Shaping a minibinder against an archaeal rhodanese domain

A tyrosine on a short helix, with a phenylalanine beside it and another on a nearby loop, marked the binding site on this target, a rhodanese domain-containing protein from Archaea. The binder was a 73-residue minibinder made of two helices joined by a loop.

Target sequence: MTKSFSDRVAEGKANHGTITPTELKEKIDADEAVTVVDVRDANALGEGIIPGAKNISLGTLFYKGDPQSAFHDKETFQSTDQSIVLTCAGGGQASIAASVLAEYGFTNVTILEGGTRGWSAEGLPTEDAE

Starting binder: GREEREALAQILQDSLDRFLRYMNRLARDAQEAGDEEGARILRQMIRVNKAENEPQQPIDLERKLAALAAARS

This is the structural model for those sequences.
Amino acid sequence: MTKSFSDRVAEGKANHGTITPTELKEKIDADEAVTVVDVRDANALGEGIIPGAKNISLGTLFYKGDPQSAFHDKETFQSTDQSIVLTCAGGGQASIAASVLAEYGFTNVTILEGGTRGWSAEGLPTEDAE
Amino acid sequence: GREEREALAQILQDSLDRFLRYMNRLARDAQEAGDEEGARILRQMIRVNKAENEPQQPIDLERKLAALAAARS
Repeated sequence: MTKSFSDRVAEGKANHGTITPTELKEKIDADEAVTVVDVRDANALGEGIIPGAKNISLGTLFYKGDPQSAFHDKETFQSTDQSIVLTCAGGGQASIAASVLAEYGFTNVTILEGGTRGWSAEGLPTEDAE
Repeated sequence: GREEREALAQILQDSLDRFLRYMNRLARDAQEAGDEEGARILRQMIRVNKAENEPQQPIDLERKLAALAAARS
């Protein structure tokens, strides 16, 4: 059975759930243990990232997110039960990334509703990507 | 040394191949479903992420492997 890209995005959101920018802001302000991962290509970050977010492009996530890989990013992906919020510009890449991390055993992955664009649209601050 | 670098390079290439197979399947599915815009978006994601991760010259590969090895430490 073939699926459109929008079907894949909707599946990702349904399977992993979403978090609103306001909810994420509240968690960050409360110092909750949450890891924000922005899966955009590094060249696409010119409008900024959510403060403290890690940029791990979708293509590199296939090894950086894999605990079995020699190139696993142990500092970002410390345990498979950690809280991870995925973002991109508007939503599609984050849904794919959620499926990738779930295949690697991550059990607490959510997708930022509206992406980083939605975060900015609510007036929340961004920082320059490093 | 050299044998470790070659093994790490193969691991990196295998990971890139998994990315390409996965994403190309999604793009093909979107095309077959008649979602031409979705297929175009997916193929653009493939191009951008492939260019970022595939070294263009041998020195670029060495630099990427060194950076990845340092991050592992």

All structures and outcomes here were computed from predicted complexes and their interfaces, not measured.

The tyrosine was target Y63, and its aromatic companions were F62 and F71. The binder's first helix ran across them, over target L58 and I96, and on to R8. Its second helix returned past target F5, G59 and S57. Each design was made from the best one so far, called the reference, and compared with it.

The first design combined L68F and R72Y near the end of the second helix, and it lost to the reference on predicted affinity. Position 68 lay against target F71 with either side chain. Binder R72 had contacted target A70 and F71 and hydrogen-bonded to the A70 backbone, whereas the tyrosine only grazed A70. The missing hydrogen bond was a plausible cause, though the substitutions were not separated.

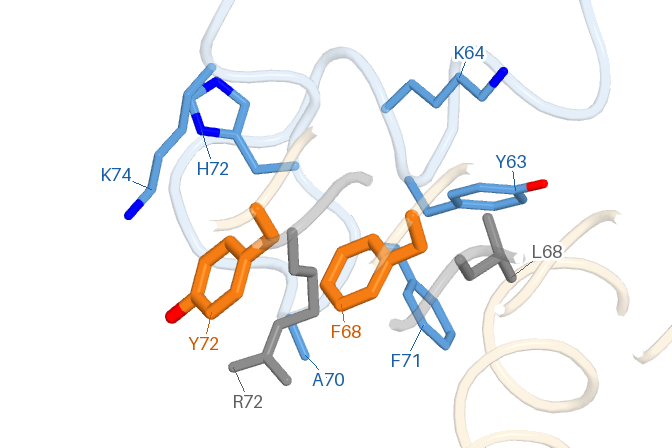
R72Y and L68F near target A70 and F71, with old side chains in gray, new ones in orange and target residues in blue. Each close-up shows one of several predicted models, with close polar atoms joined by dashes; the text follows the consensus of the predictions, so the two can differ.

With A30G and L68M, the binder was expected to hold the target far more weakly than the reference did. Binder A30, late in the first helix, had made a backbone hydrogen bond with target K3, and L68 had touched target F71. The variant could not be placed reliably, so its contacts offered no explanation. Glycine can make the same backbone bond, but its flexibility may have loosened the helix.

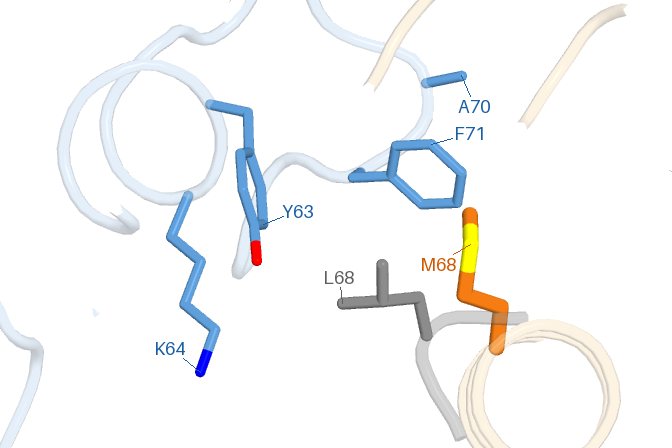
L68M, with the variant laid onto the earlier pose, near target Y63, A70 and F71.

The design carrying M23L and K64R was a far weaker binder in the prediction. Binder M23 had reached from the first helix to the hydrophobic target pair L58 and I96, while binder K64, on the second helix, only brushed target Y63. No dependable binding arrangement emerged. Shorter, branched leucine may have fitted less well than flexible methionine, but either substitution could have contributed.

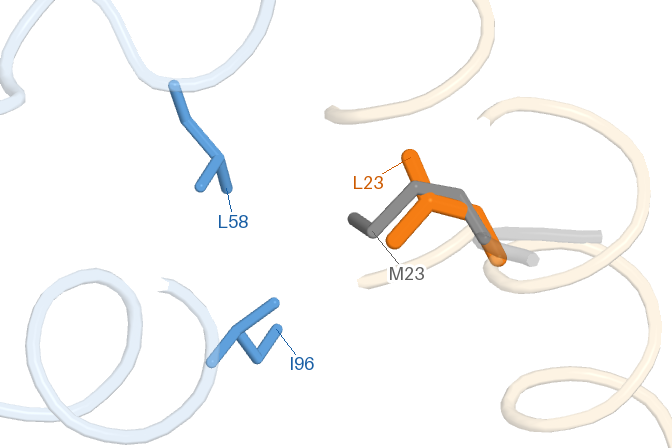
M23L beside target L58 and I96.

N53M, in the second helix, won on predicted affinity by a wide margin. The asparagine had hovered at the edge of target G59, T60 and Y63. Methionine settled against G59, and binder R18 gained contact with target F62. Glycine leaves the backbone of a helix exposed, and a long nonpolar side chain probably covered that surface better than a short amide. This design became the reference.

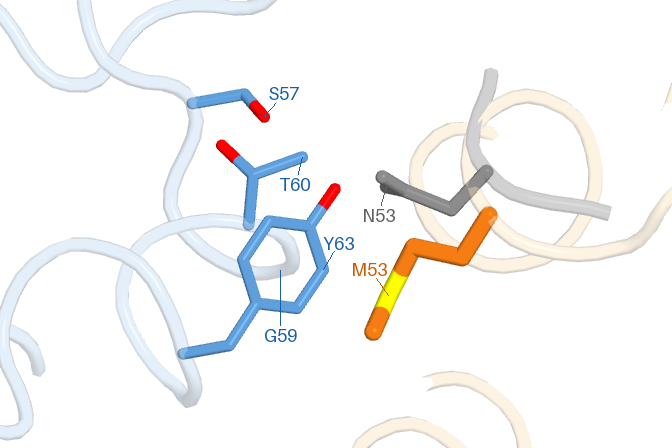
N53M near target S57, G59, T60 and Y63.

Adding D29E and D35F was expected to weaken binding greatly. Binder D29 had formed a salt bridge with target R8, and D35, in the connecting loop, had rested on target S4 and hydrogen-bonded to the F5 backbone. The variant's placement was too uncertain to read new contacts. A phenylalanine side chain cannot make that hydrogen bond, while glutamate keeps its charge, so D35F was the likelier, though unproven, cause.

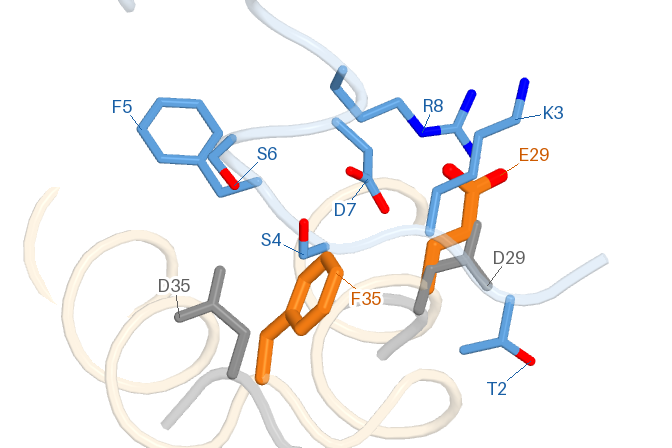
D35F and D29E, with the variant laid onto the earlier pose, near target S4, F5 and R8.

The Y22S design was a much weaker predicted binder than the reference. The tyrosine, midway along the first helix, had leaned on target F62, and serine kept no consistent contact with the target. A small polar side chain apparently could not span the distance to this hydrophobic surface.

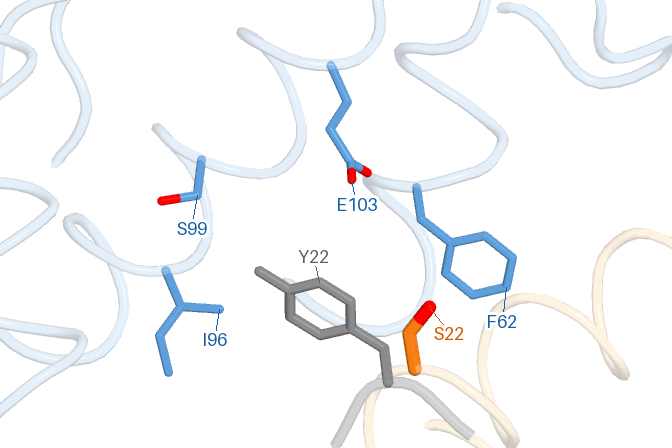
Y22S near target F62, I96, S99 and E103.

S15D, also in the first helix, lost heavily on computed affinity. Both side chains sat against target Y63. Binder Y22 gained contact with target V100, but binder R18 lost its packing against target F62. These shifts hardly accounted for so large a loss. One possibility was the cost of stripping water from a carboxylate pressed against aromatic rings.

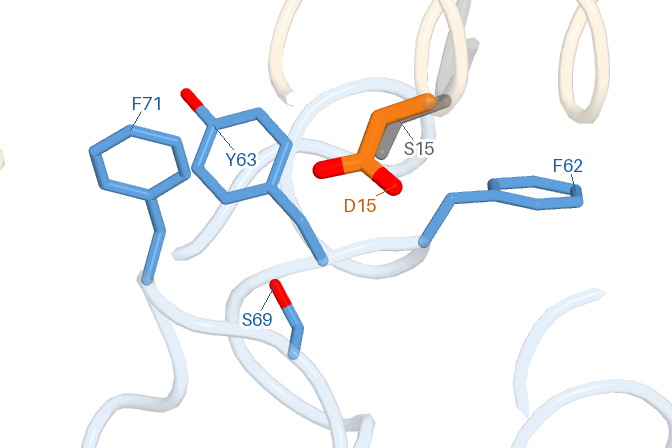
S15D beside target F62, Y63 and F71.

The pairing of L26E and E52D was expected to bind far more weakly than the reference. Binder L26 had touched target R8 and I96; glutamate stayed on R8 and formed a salt bridge with it but left I96, which binder Y22 picked up. On the second helix, E52 had hydrogen-bonded to target S57, while the shorter aspartate scarcely reached S57 and T60. The new salt bridge seemingly did not repay the combined loss of packing and hydrogen bonding.

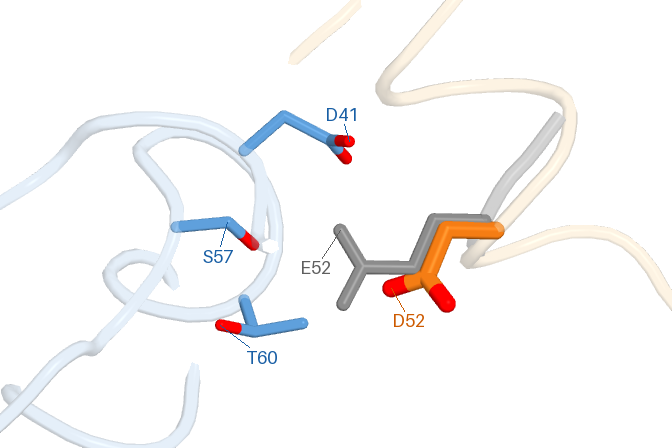
E52D near target D41, S57 and T60.

The design with I41R and E52Q, both in the second helix, was a stronger predicted binder than the reference. Binder I41 had rested on target F5, and arginine only skimmed F5 and G91. Glutamine kept the hydrogen bond to target S57. Elsewhere, binder D60 gained a hydrogen bond to target Y63, Y22 reached target V100 and A33 reached target K3. Binder L68 left target Y63 and F71, and binder R25 no longer sat near the like charge of target R8.

In the starting design E52 had lain close to target D41, so a neutral side chain of the same length may have eased repulsion. Neither substitution was tested alone, and both were carried forward.

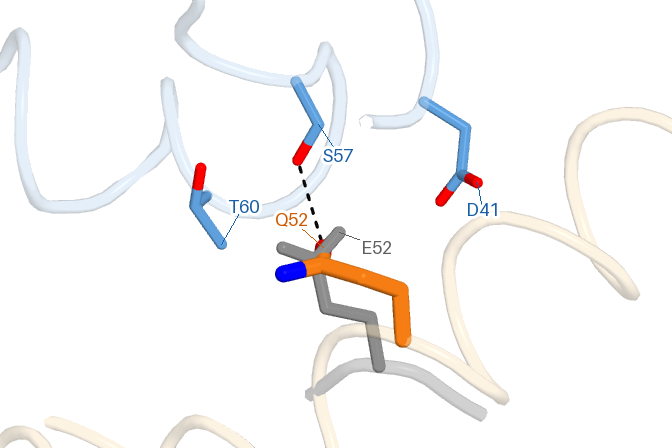
E52Q near target D41, S57 and T60.

K64R, now tried by itself, lost to the new reference on predicted affinity. By this stage the binder's lysine lay against target A70 and F71 and hydrogen-bonded to the A70 backbone. Arginine made no lasting contact, and the bond from binder D60 to target Y63 also vanished, although binder L65 and L68 moved onto target F71. Keeping the charge was not enough, perhaps because the broad guanidinium group suited this loop less well.

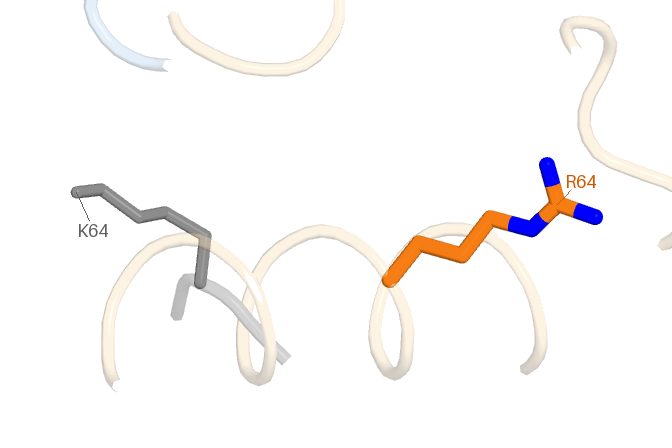
K64R, with the old binder laid onto the new pose and no target residue close enough to draw.

The A69E design was expected to bind about as tightly as the reference. Neither alanine nor glutamate engaged the target from this spot late in the second helix, which probably explained the indifference. The substitution was not kept.

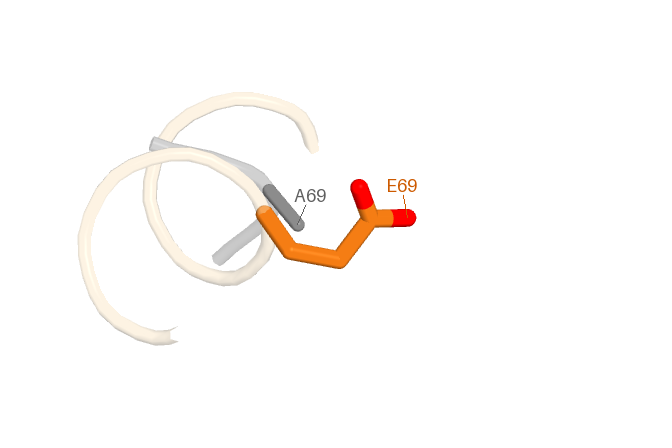
A69E, with no target residue close enough to draw.

S15M with A30W made a far weaker binder in the model. Binder S15 had sat against target Y63, and A30 lay just within reach of target K3, S4 and F5. The variant found no trustworthy position on the target. Both substitutions put bulk where small residues had faced the target, so crowding at either was possible.

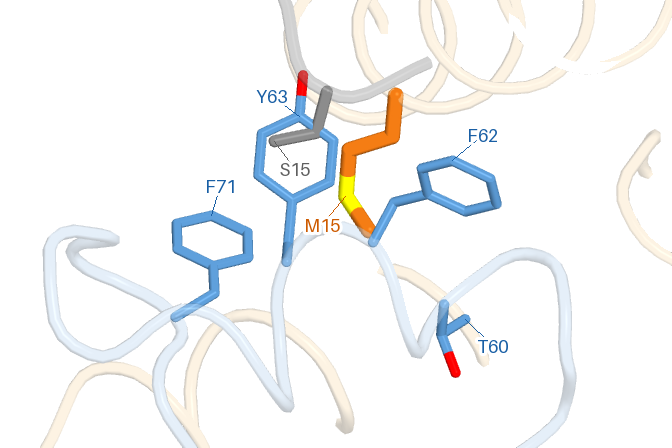
S15M near target T60, F62, Y63 and F71.

P55E won against the reference on predicted affinity. Neither residue held a contact with the target, so the effect appeared indirect. Proline lacks the backbone NH that a helix uses for hydrogen bonding, and replacing it may have let the second helix sit better. Consistent with that, nearby binder M53 gained contact with target Y63, although binder Y22 lost target V100. This design became the reference.

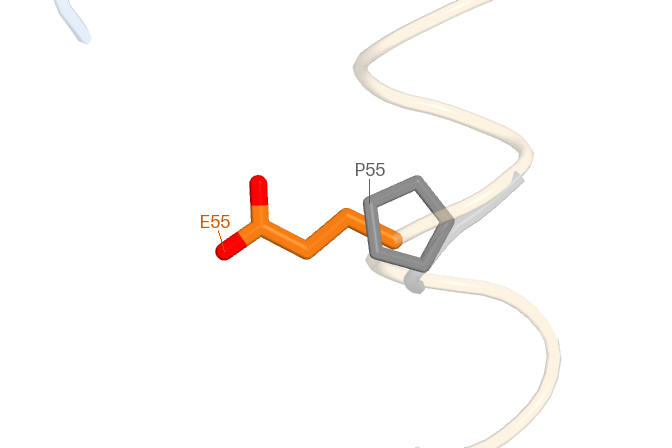
P55E, with no target residue near enough to be shown.

With Y22M, binding was expected to stay about the same. Methionine kept the tyrosine's contact with target F62 and added I96 and V100. Binder R41 gained target F5, while binder M53 lost target Y63. Set beside the serine result, this suggested that position 22 needed hydrophobic bulk but not necessarily a ring. Tyrosine was retained.

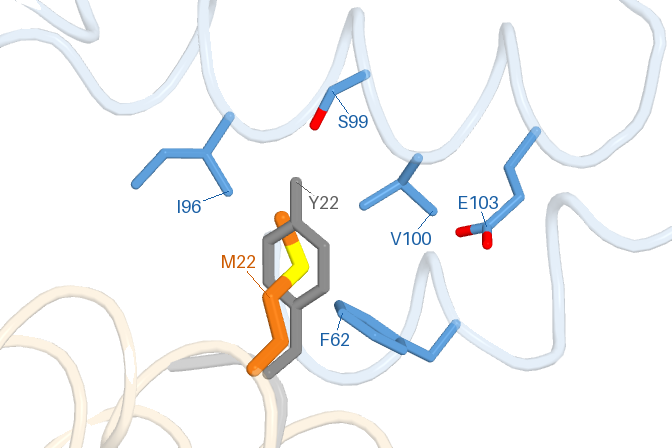
Y22M near target F62, I96 and V100.

The L12A design was a weaker predicted binder than the reference. Leucine, early in the first helix, had spanned target Y63 and F71, and alanine reached only F71. Binder F19 also lost target L58. New contacts from binder R18 to target Y104 and from Y22 to target V100 apparently did not make up for the thinner hydrophobic packing.

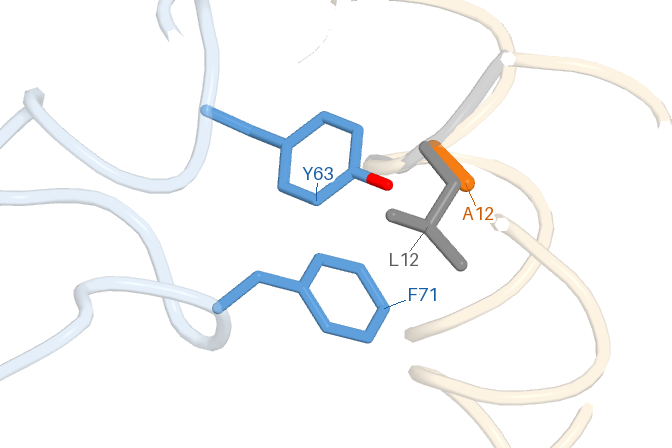
L12A beside target Y63 and F71.

R18Y tied with the reference on computed affinity. The arginine, on the first helix, had only glancing contact with target F62 and Y104. Tyrosine lay against F62 and hydrogen-bonded to target E103, while binder Y22 and R41 gained target V100 and F5, respectively. The contacts did not explain why these additions brought no benefit, and arginine stayed.

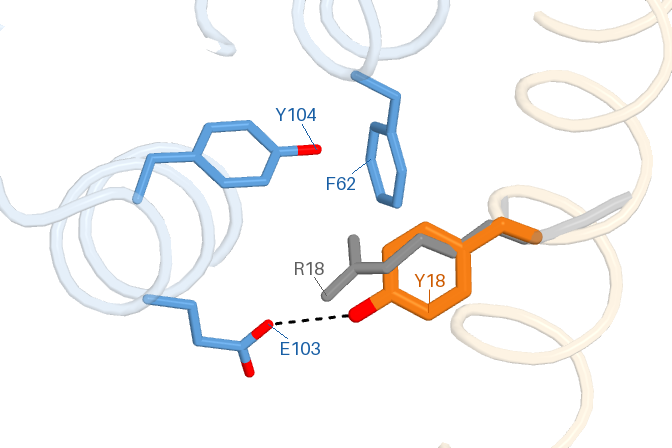
R18Y near target F62, E103 and Y104.

The Q57H design was expected to hold the target about as tightly as the reference. Both side chains rested on target Y63 from the second helix, so histidine seemed to do the same job. Binder D60 gained contact with target F71, while binder R25 came near the like-charged target R8. The substitution was not carried forward.

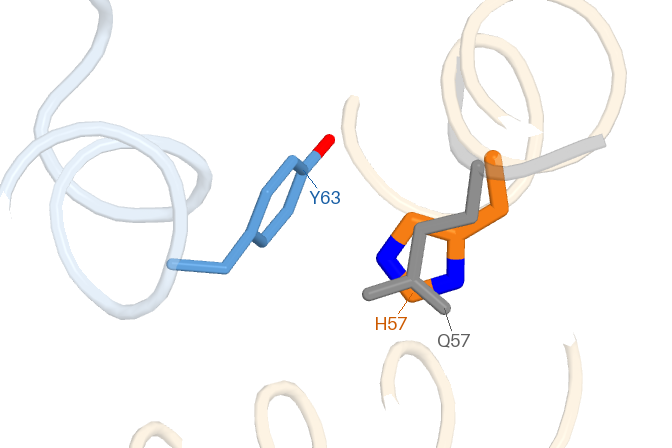
Q57H beside target Y63.

The best design overall carried I41R, E52Q, N53M and P55E. It was predicted to bind far better than the starting design, and its interface was modelled with confidence.

Final binder: GREEREALAQILQDSLDRFLRYMNRLARDAQEAGDEEGARRLRQMIRVNKAQMEEQQPIDLERKLAALAAARS

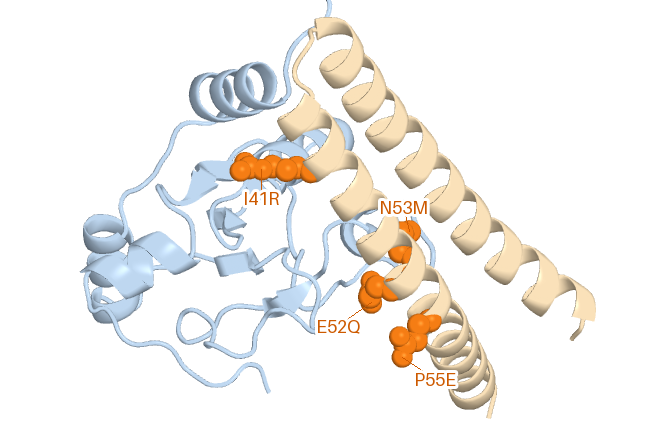
The final complex, with the target in pale blue, the binder in pale orange and the side chains changed by I41R, E52Q, N53M and P55E as orange spheres.

Taken together, the predictions favored broad hydrophobic cover of this target. On the binder's first helix, L8, I11 and L12 covered target F71, with L12 also reaching Y63. Binder F19, Y22, M23 and L26 covered the surface formed by target L58, F62 and I96. Position 12 did better with leucine than alanine, position 22 accepted tyrosine or methionine, and position 15 did best with its small, neutral serine. On the second helix, L42 and M45 covered target F5, and methionine at 53 was strongly favored over asparagine against target G59.

The favored design also kept well-placed polar groups: binder D29 opposite target R8, D35 at the target F5 backbone, N49 at the G59 backbone, Q52 at S57, D60 at Y63, and a lysine at binder position 64 reaching the target A70 backbone. Binder positions 18, 57 and 69 tolerated the substitutions tried. The predictions argued against shrinking the side chains at 12 and 22, placing an acid at 15, using arginine at 64 or leaving proline at 55. Less certainly, because they came only in pairs, they also argued against glycine or tryptophan at 30, a charge at 26, a shorter side chain at 52 and the loss of the loop aspartate at 35.